Student: What chemical problem does this site on the type-4 uracil-DNA glycosylase from Clostridia pose?

Tutor: Its helices expose nonpolar side chains among glutamates, lysines and arginines. A binder has to cover the greasy surface while accommodating the charges around it. All structures and outcomes here are computational estimates, with nothing measured.

Student: The target is: MLNREMEAFFAKLYTGQERPLVFGDGNVRRPQLMLVGEAPGEQEVLQRRPFVGKAGKNLDEFLELARLERSDIYVSNVVKVRPTEKGPTGRTRNRAPNREELALFIPFLMREVMLVQPKMIATLGNVPLQAFLGKHATVGDCHGRVHLTQDGLQVFAMYHPASVIYRPQLKSVYREDVLILRDMLG

And the starting minibinder is: MSPRVIELAELIHEFFQERKRENPGMSDEEYRAEKRHFLRIFLYAMDPDGDEGYGEQYDDLIRPYLN

Predicted structure:
């Protein structure tokens, strides 16, 4: 129902553009954990499935450390279209989601959460964190802890795994935070 | 509100009208509550720095779309 409604809304809004939607996937029946990233990348669009490119490899490492299976959790992104722009040479490249994309997709994300009813939400990076906690929340201030939203949602803030790959101290913090999350779930 | 924000709010209003028609079991109270919630989140996200003051004016800005 929600996915079909989103397709109708964004097809009308994006008439004449090729912006396929990539929906959330996994356990939709009150999972222990919902994982929320920023937006799909190229592989996610090509396969019409979240967390399959580099994000998928990062998810596999997370699942191993957390001792979870992909089928145990629900995974999604704030923005369900790939944010792209033309570079100086006209080639398509990735960009951050813009204000309009966030403003339109965030309310749909909240409805998605209400339907899935996860016990805990883990956010990967600032964009999903701020979707739940507001524009002033940062991963640096919030990581490794559960935060309660005004609506009573439990949000566990995490660094985005891609942002810590080449920063050993932050990668260690990320891994410790995954272990903290695992203990909370179990 | 800027002309673009008004345009998007009108599209959101039309989306909820269609949703109501396709879900006749939805009560008027449920319909209005969901639309109000959606529009508040949308307006807050369109004014992330608070420069437009949407957060202080949600009820007034949303009222035209609740009827």
């Amino acid at each position: 129902m929600l996915n079909r409604e989103m397709e109708a809304f964004f097809a009308k809004l994006y008439t004449g553009q090729e912006r396929p939607l990539v929906f959330g996937d996994g356990n939709v029946r009150r999972p222990q954990l919902m994982l929320v990233g920023e937006a799909p990348g190229e592989q996610e669009v090509l396969q019409r499935r979240p967390f399959v490119g580099k994000a998928g490899k990062n998810l596999d490492e997370f699942l191993e450390l957390a001792r979870l299976e992909r089928s145990d959790i629900y995974v999604s992104n704030v923005v369900k279209v790939r944010p792209t722009e033309k570079g100086p040479t006209g080639r398509t490249r990735n960009r951050a989601p813009n204000r309009e994309e966030l403003a339109l997709f965030i309310p749909f994300l909240m409805r998605e959460v209400m339907l899935v009813q996860p016990k805990m939400i883990a956010t990967l990076g600032n964009v999903p964190l701020q979707a739940f906690l507001g524009k002033h929340a940062t991963v640096g201030d919030c990581h490794g802890r559960v935060h309660l939203t005004q609506d009573g949602l439990q949000v566990f803030a995490m660094y985005h795994p891609a942002s810590v790959i080449y920063r050993p101290q932050l990668k260690s913090v990320y891994r410790e935070d995954v272990l903290i999350l695992r203990d909370m779930l179990g | 509100m800027s002309p673009r924000v008004i345009e998007l709010a009108e599209l959101i209003h039309e989306f909820f009208q269609e949703r109501k028609r396709e879900n006749p079991g939805m009560s008027d109270e449920e319909y209005r509550a969901e639309k109000r919630h959606f529009l508040r989140i949308f307006l807050y996200a369109m004014d992330p720095d608070g420069d437009e003051g949407y957060g202080e004016q949600y009820d007034d800005l949303i009222r035209p779309y609740l009827n």

Where do they meet?

Tutor: The binder's first helix lies along target F9, K12 and E100, its second crosses target A103 through F108, and the following loop reaches target K135. Every mutation is in the binder, and each step starts from the running best.

Student: What comes of F to M at position 15 with A to V at position 45?

Tutor: The pair ranks better and becomes the running best. In the first helix, M15 keeps the ring's contacts with target E5, F9 and F108. In the second, A45 touches only target A103, whereas V45 also reaches L102 and I106. The branched side chain plausibly fills a nonpolar space, though either mutation could be responsible.

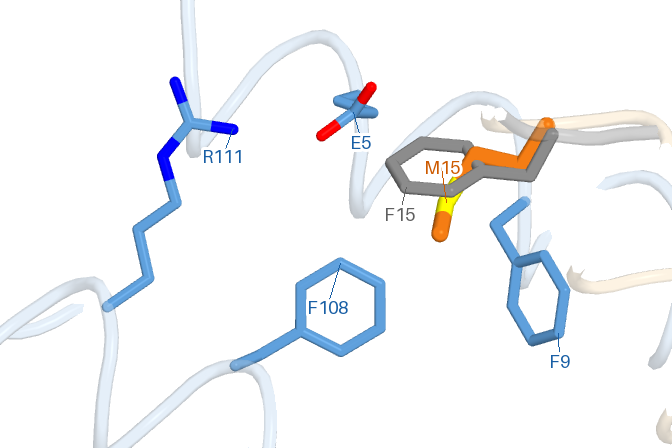
F to M at position 15, with the old side chain gray, the new one orange, and target E5, F9, F108 and R111 blue. Only one of the repeated predictions is pictured each time, with dashes for its possible hydrogen bonds; the text follows the consensus of the predictions, so the two can differ.

Student: And L to A at position 8 with F to K at position 42?

Tutor: That ranks far worse, and no reliable binding arrangement emerges. Binder L8 normally rests against target E100, and F42 covers target A103 and L104. Shortening one and putting a charge on the other probably undermines the nonpolar contact.

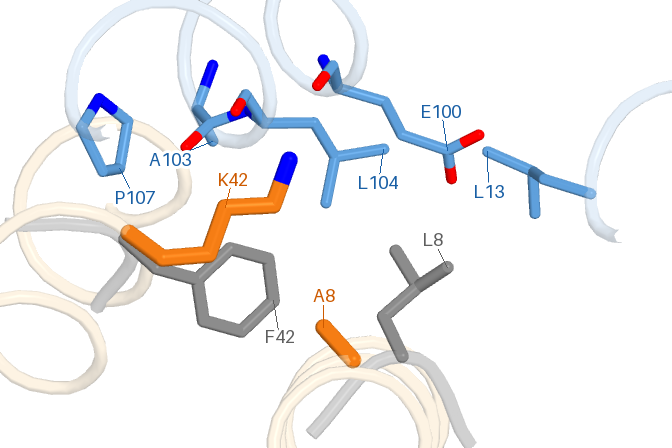
F to K at position 42 and L to A at position 8, overlaid on the earlier pose near target E100, A103 and L104.

Student: How about F to L at position 38 and Y to N at position 54?

Tutor: The calculation strongly disfavors them. In the second helix, F38 lies against target P107 and F108, but leucine keeps only P107, perhaps for lack of a flat ring. In the loop, Y54 has no consistent partner and N54 merely grazes target Q150. Binder M15 also loses target E5.

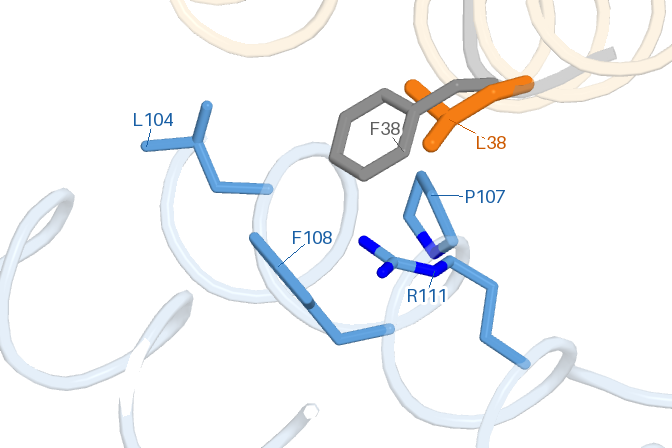
F to L at position 38, beside target P107 and F108.

Student: What about F to I at position 38 with D to H at position 51?

Tutor: This too ranks far worse. Isoleucine likewise holds target P107 and loses F108, while the loop mutation removes D51's hydrogen bond to target H136. Either loss could matter.

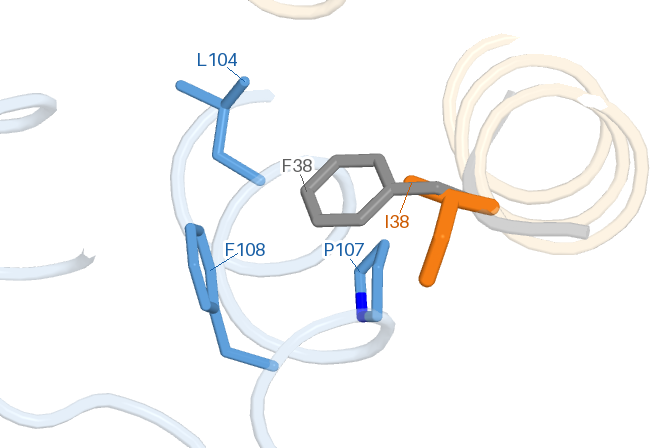
F to I at position 38, with target L104, P107 and F108.

Student: Next is L to F at position 11 and V to Q at position 45.

Tutor: The design ranks worse. In the first helix, F11 keeps leucine's contacts with target F9 and K12 and adds L13. Q45 still meets target A103 and I106 but gives up L102. A polar amide may suit that greasy spot less well than valine.

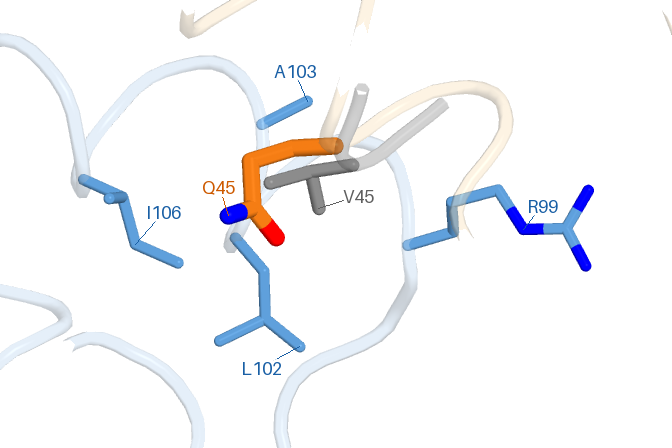
V to Q at position 45, near target L102, A103 and I106.

Student: What follows from L to M at position 8 and F to Y at position 38?

Tutor: They are heavily disfavored by the calculation. M8 keeps target E100 and adds L104, and Y38 retains both P107 and F108, so the contacts don't explain the drop. Tyrosine's hydroxyl might be awkward here, but methionine could also be the cause.

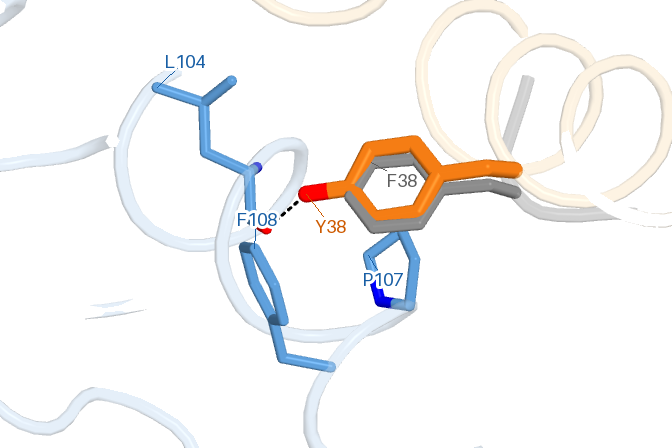
F to Y at position 38, next to target P107 and F108.

Student: Take L to G at position 11, F to H at position 42, M to E at position 46 and P to K at position 48.

Tutor: Together they rank far worse, with no dependable placement on the target. The original residues meet target F9 and K12 from position 11, A103 and L104 from 42, R99 and A103 from 46, and R99 and K135 from 48. The replacements strip away much nonpolar surface, and glycine can also loosen a helix.

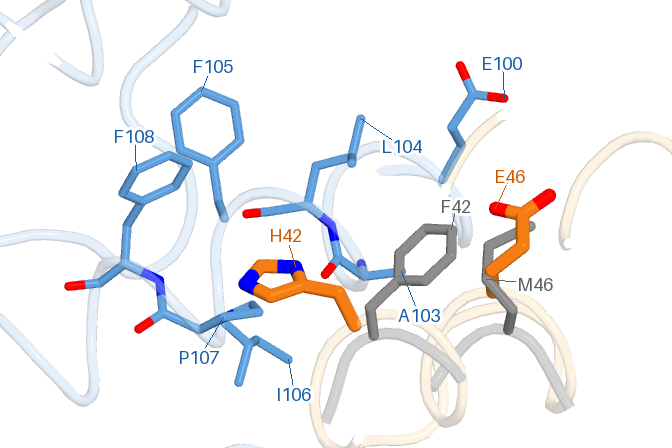
F to H at position 42 and M to E at position 46, overlaid on the earlier pose by target E100, A103 and L104.

Student: And M to Y at position 15, F to Y at position 38, F to L at position 42 and V to L at position 45?

Tutor: The ranking is far worse. Y15 keeps methionine's contacts and adds hydrogen bonds to target E5 and R111, and Y38 stays against P107 and F108. However, L42 only skims target A103 and L104, which phenylalanine covers, and L45 loses I106. The poorer fit along the second helix may outweigh the new hydrogen bonds.

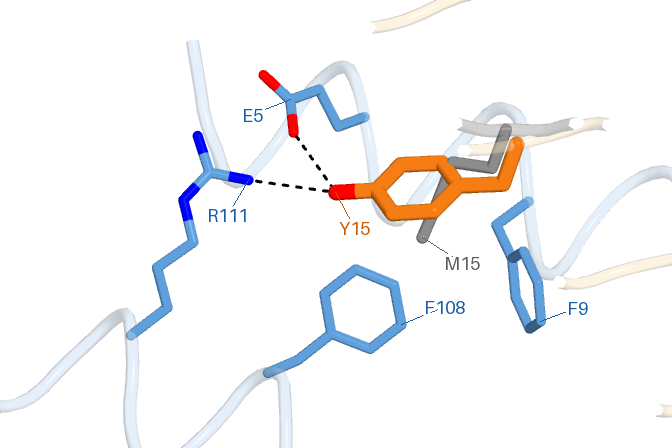
M to Y at position 15, among target E5, F9, F108 and R111.

Student: What happens with R to H at position 19 and F to D at position 42?

Tutor: The calculation strongly disfavors the pair and cannot place the binder with confidence. Binder R19, in the first helix, forms a salt bridge with target E5, though it sits near the like charge of R111. Histidine is unlikely to preserve that bridge, and aspartate replaces the ring over target A103 and L104 with a charge that is costly to bury.

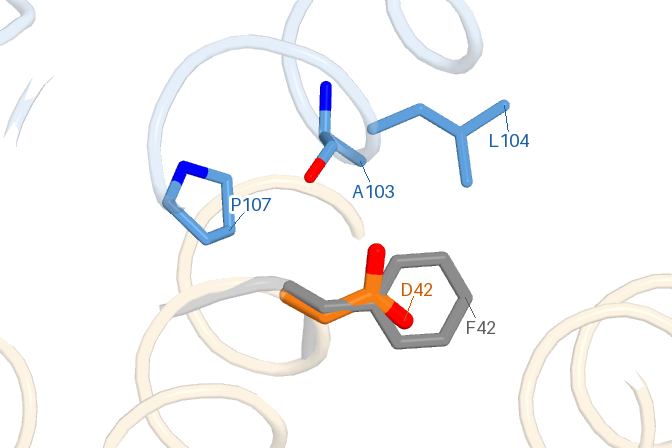
F to D at position 42, with target A103, L104 and P107.

Student: Then L to P at position 8 with F to L at position 38?

Tutor: It ranks far worse, and the docking is uncertain. Proline lacks the backbone hydrogen a helix needs, so it may distort the stretch facing target E100. Leucine again removes the ring that meets target P107 and F108.

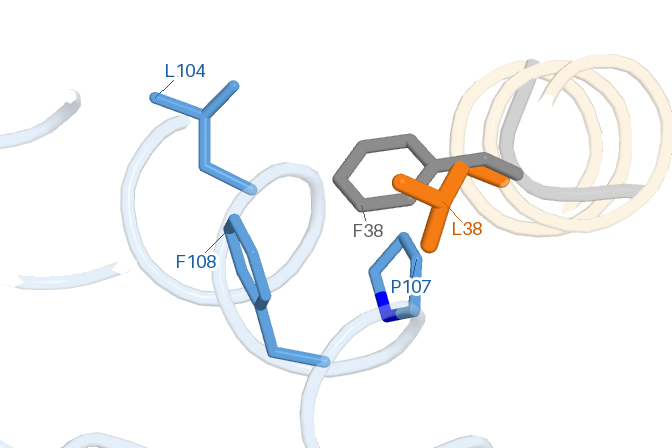
F to L at position 38, overlaid on the earlier pose beside target P107 and F108.

Student: Consider L to I at position 8, L to F at position 11, I to T at position 12 and P to V at position 48.

Tutor: This set is strongly disfavored, with no trustworthy complex to inspect. It reshapes the first helix where it meets target E100, F9 and K12, and alters the loop beside R99 and K135. Threonine offers target F9 less nonpolar surface than isoleucine does, but that is only one candidate explanation.

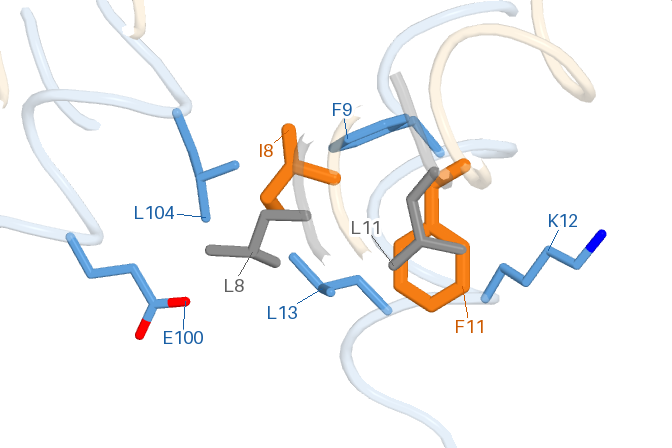
L to F at position 11 and L to I at position 8, near target F9, K12 and E100.

Student: What of F to H at position 38, P to E at position 48, G to A at position 50 and Y to P at position 54?

Tutor: The combination ranks better and is carried forward as the running best. H38 keeps target P107 and F108, suggesting that a compact flat ring suits this spot. E48 preserves proline's contact with target R99 and its backbone hydrogen bond to K135, and adds a negative charge near those positive residues. A50 keeps glycine's backbone bond to K135, while position 54 still has no regular partner. Elsewhere, binder L8 gains target L104 and M46 gains E100. No single mutation can take the credit.

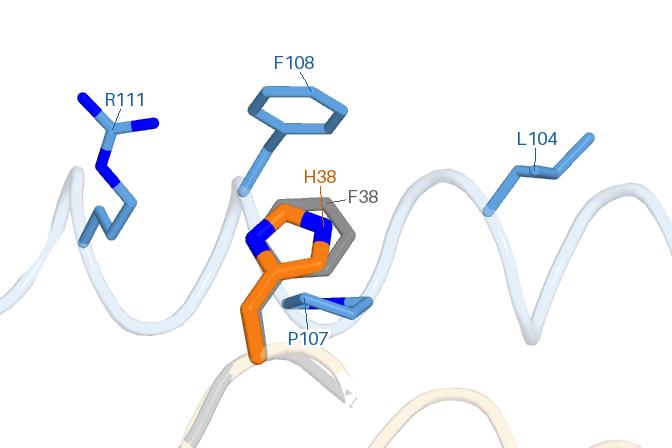
F to H at position 38, alongside target P107 and F108.

Student: From there, what about E to F at position 14, E to F at position 48, D to T at position 49 and A to K at position 50?

Tutor: Those rank worse. F14 loses glutamate's salt bridge to target K12. In the loop, F48 still touches target R99, positions 48 and 50 keep their backbone bonds to K135, and T49 adds one where aspartate makes only slight contact. Binder D51 gains bonds to target K135 and H136, but V45 loses I106. Removing acids and adding a lysine probably suits these positive neighbors poorly.

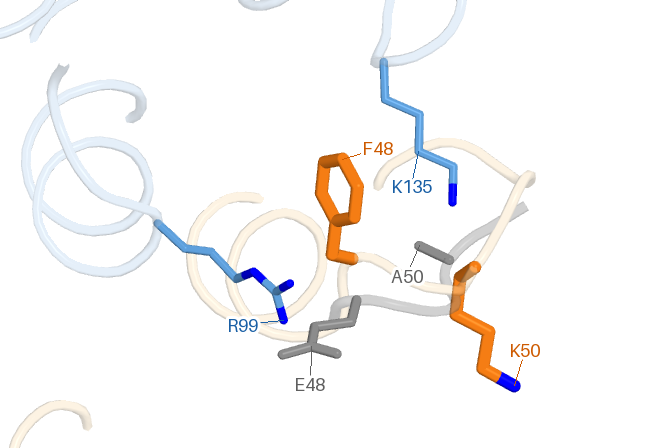
E to F at position 48 and A to K at position 50, with target R99 and K135.

Student: And Y to D at position 58 with R to D at position 63?

Tutor: The calculation disfavors them. Both lie in the third helix, without lasting target contacts beforehand. D58 now brushes target R167, while D63 remains unpaired. The binder shifts, bringing its P64 to target N94 and R95 and its Y65 to H160, while V45 loses I106. Mutations outside the interface can apparently disturb its seating.

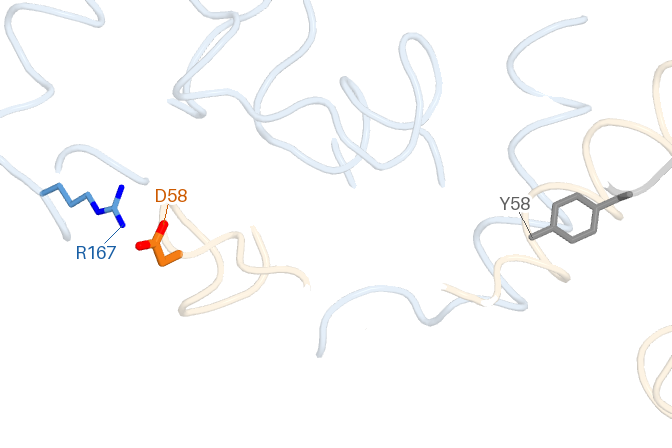
Y to D at position 58 near target R167, with the old binder overlaid on the new pose.

Student: How do M to K at position 15, I to F at position 41, M to D at position 46 and D to Q at position 49 fare?

Tutor: They rank far worse, leaving the binder's position unresolved. Charges replace M15, which meets target F9 and F108, and M46, which meets R99, E100 and A103. A ring may also crowd the space I41 fills against target I106, P107 and M110. The lightly engaged D49, beside target K135, seems a less likely cause.

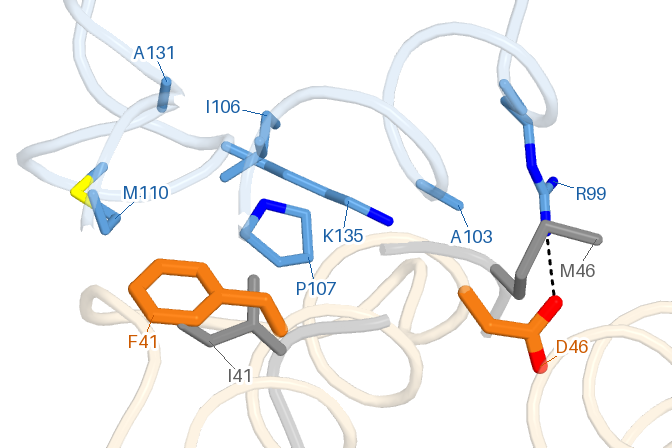
I to F at position 41 and M to D at position 46, near target R99, A103, I106, P107 and M110.

Student: Which design is best overall?

Tutor: The one combining M15 and V45 with H38, E48, A50 and P54. It ranks far better than the start, with a confidently predicted interface: MSPRVIELAELIHEMFQERKRENPGMSDEEYRAEKRHHLRIFLYVMDEDADEGPGEQYDDLIRPYLN

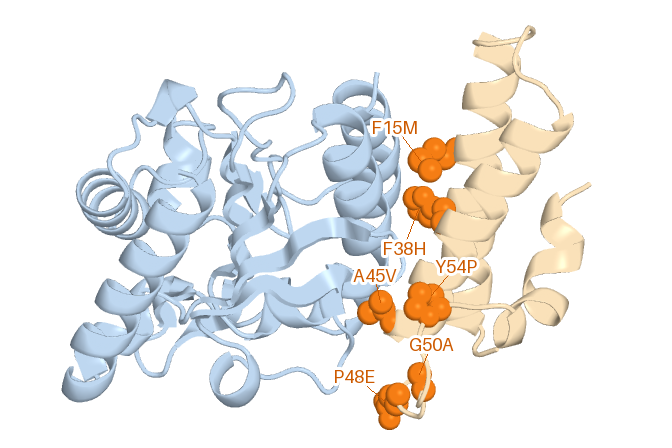
The final complex, with the target pale blue, the binder pale orange and side chains that differ from the start as orange spheres.

Student: So what does this target want from a binder?

Tutor: The predictions favor a closely fitted nonpolar center. On the binder's second helix, that means F42 over target A103 and L104, V45 against L102 and I106, and I41 and M46 alongside. Position 38 appears to suit histidine or phenylalanine against target P107 and F108. On the first helix, nonpolar L8, L11, I12 and M15 cover target L104, F9 and F108.

Around that center, the favored design pairs binder R4, E14 and R19 with target E100, K12 and E5, and its acidic loop offers backbone hydrogen bonds to target K135 from positions 48 and 50.

The predictions argue against charges in the center, replacing F42, leucine, isoleucine or tyrosine at 38, longer side chains at 45, and helix breakers in the first helix. Since the mutations always come in groups, each of these preferences is an inference.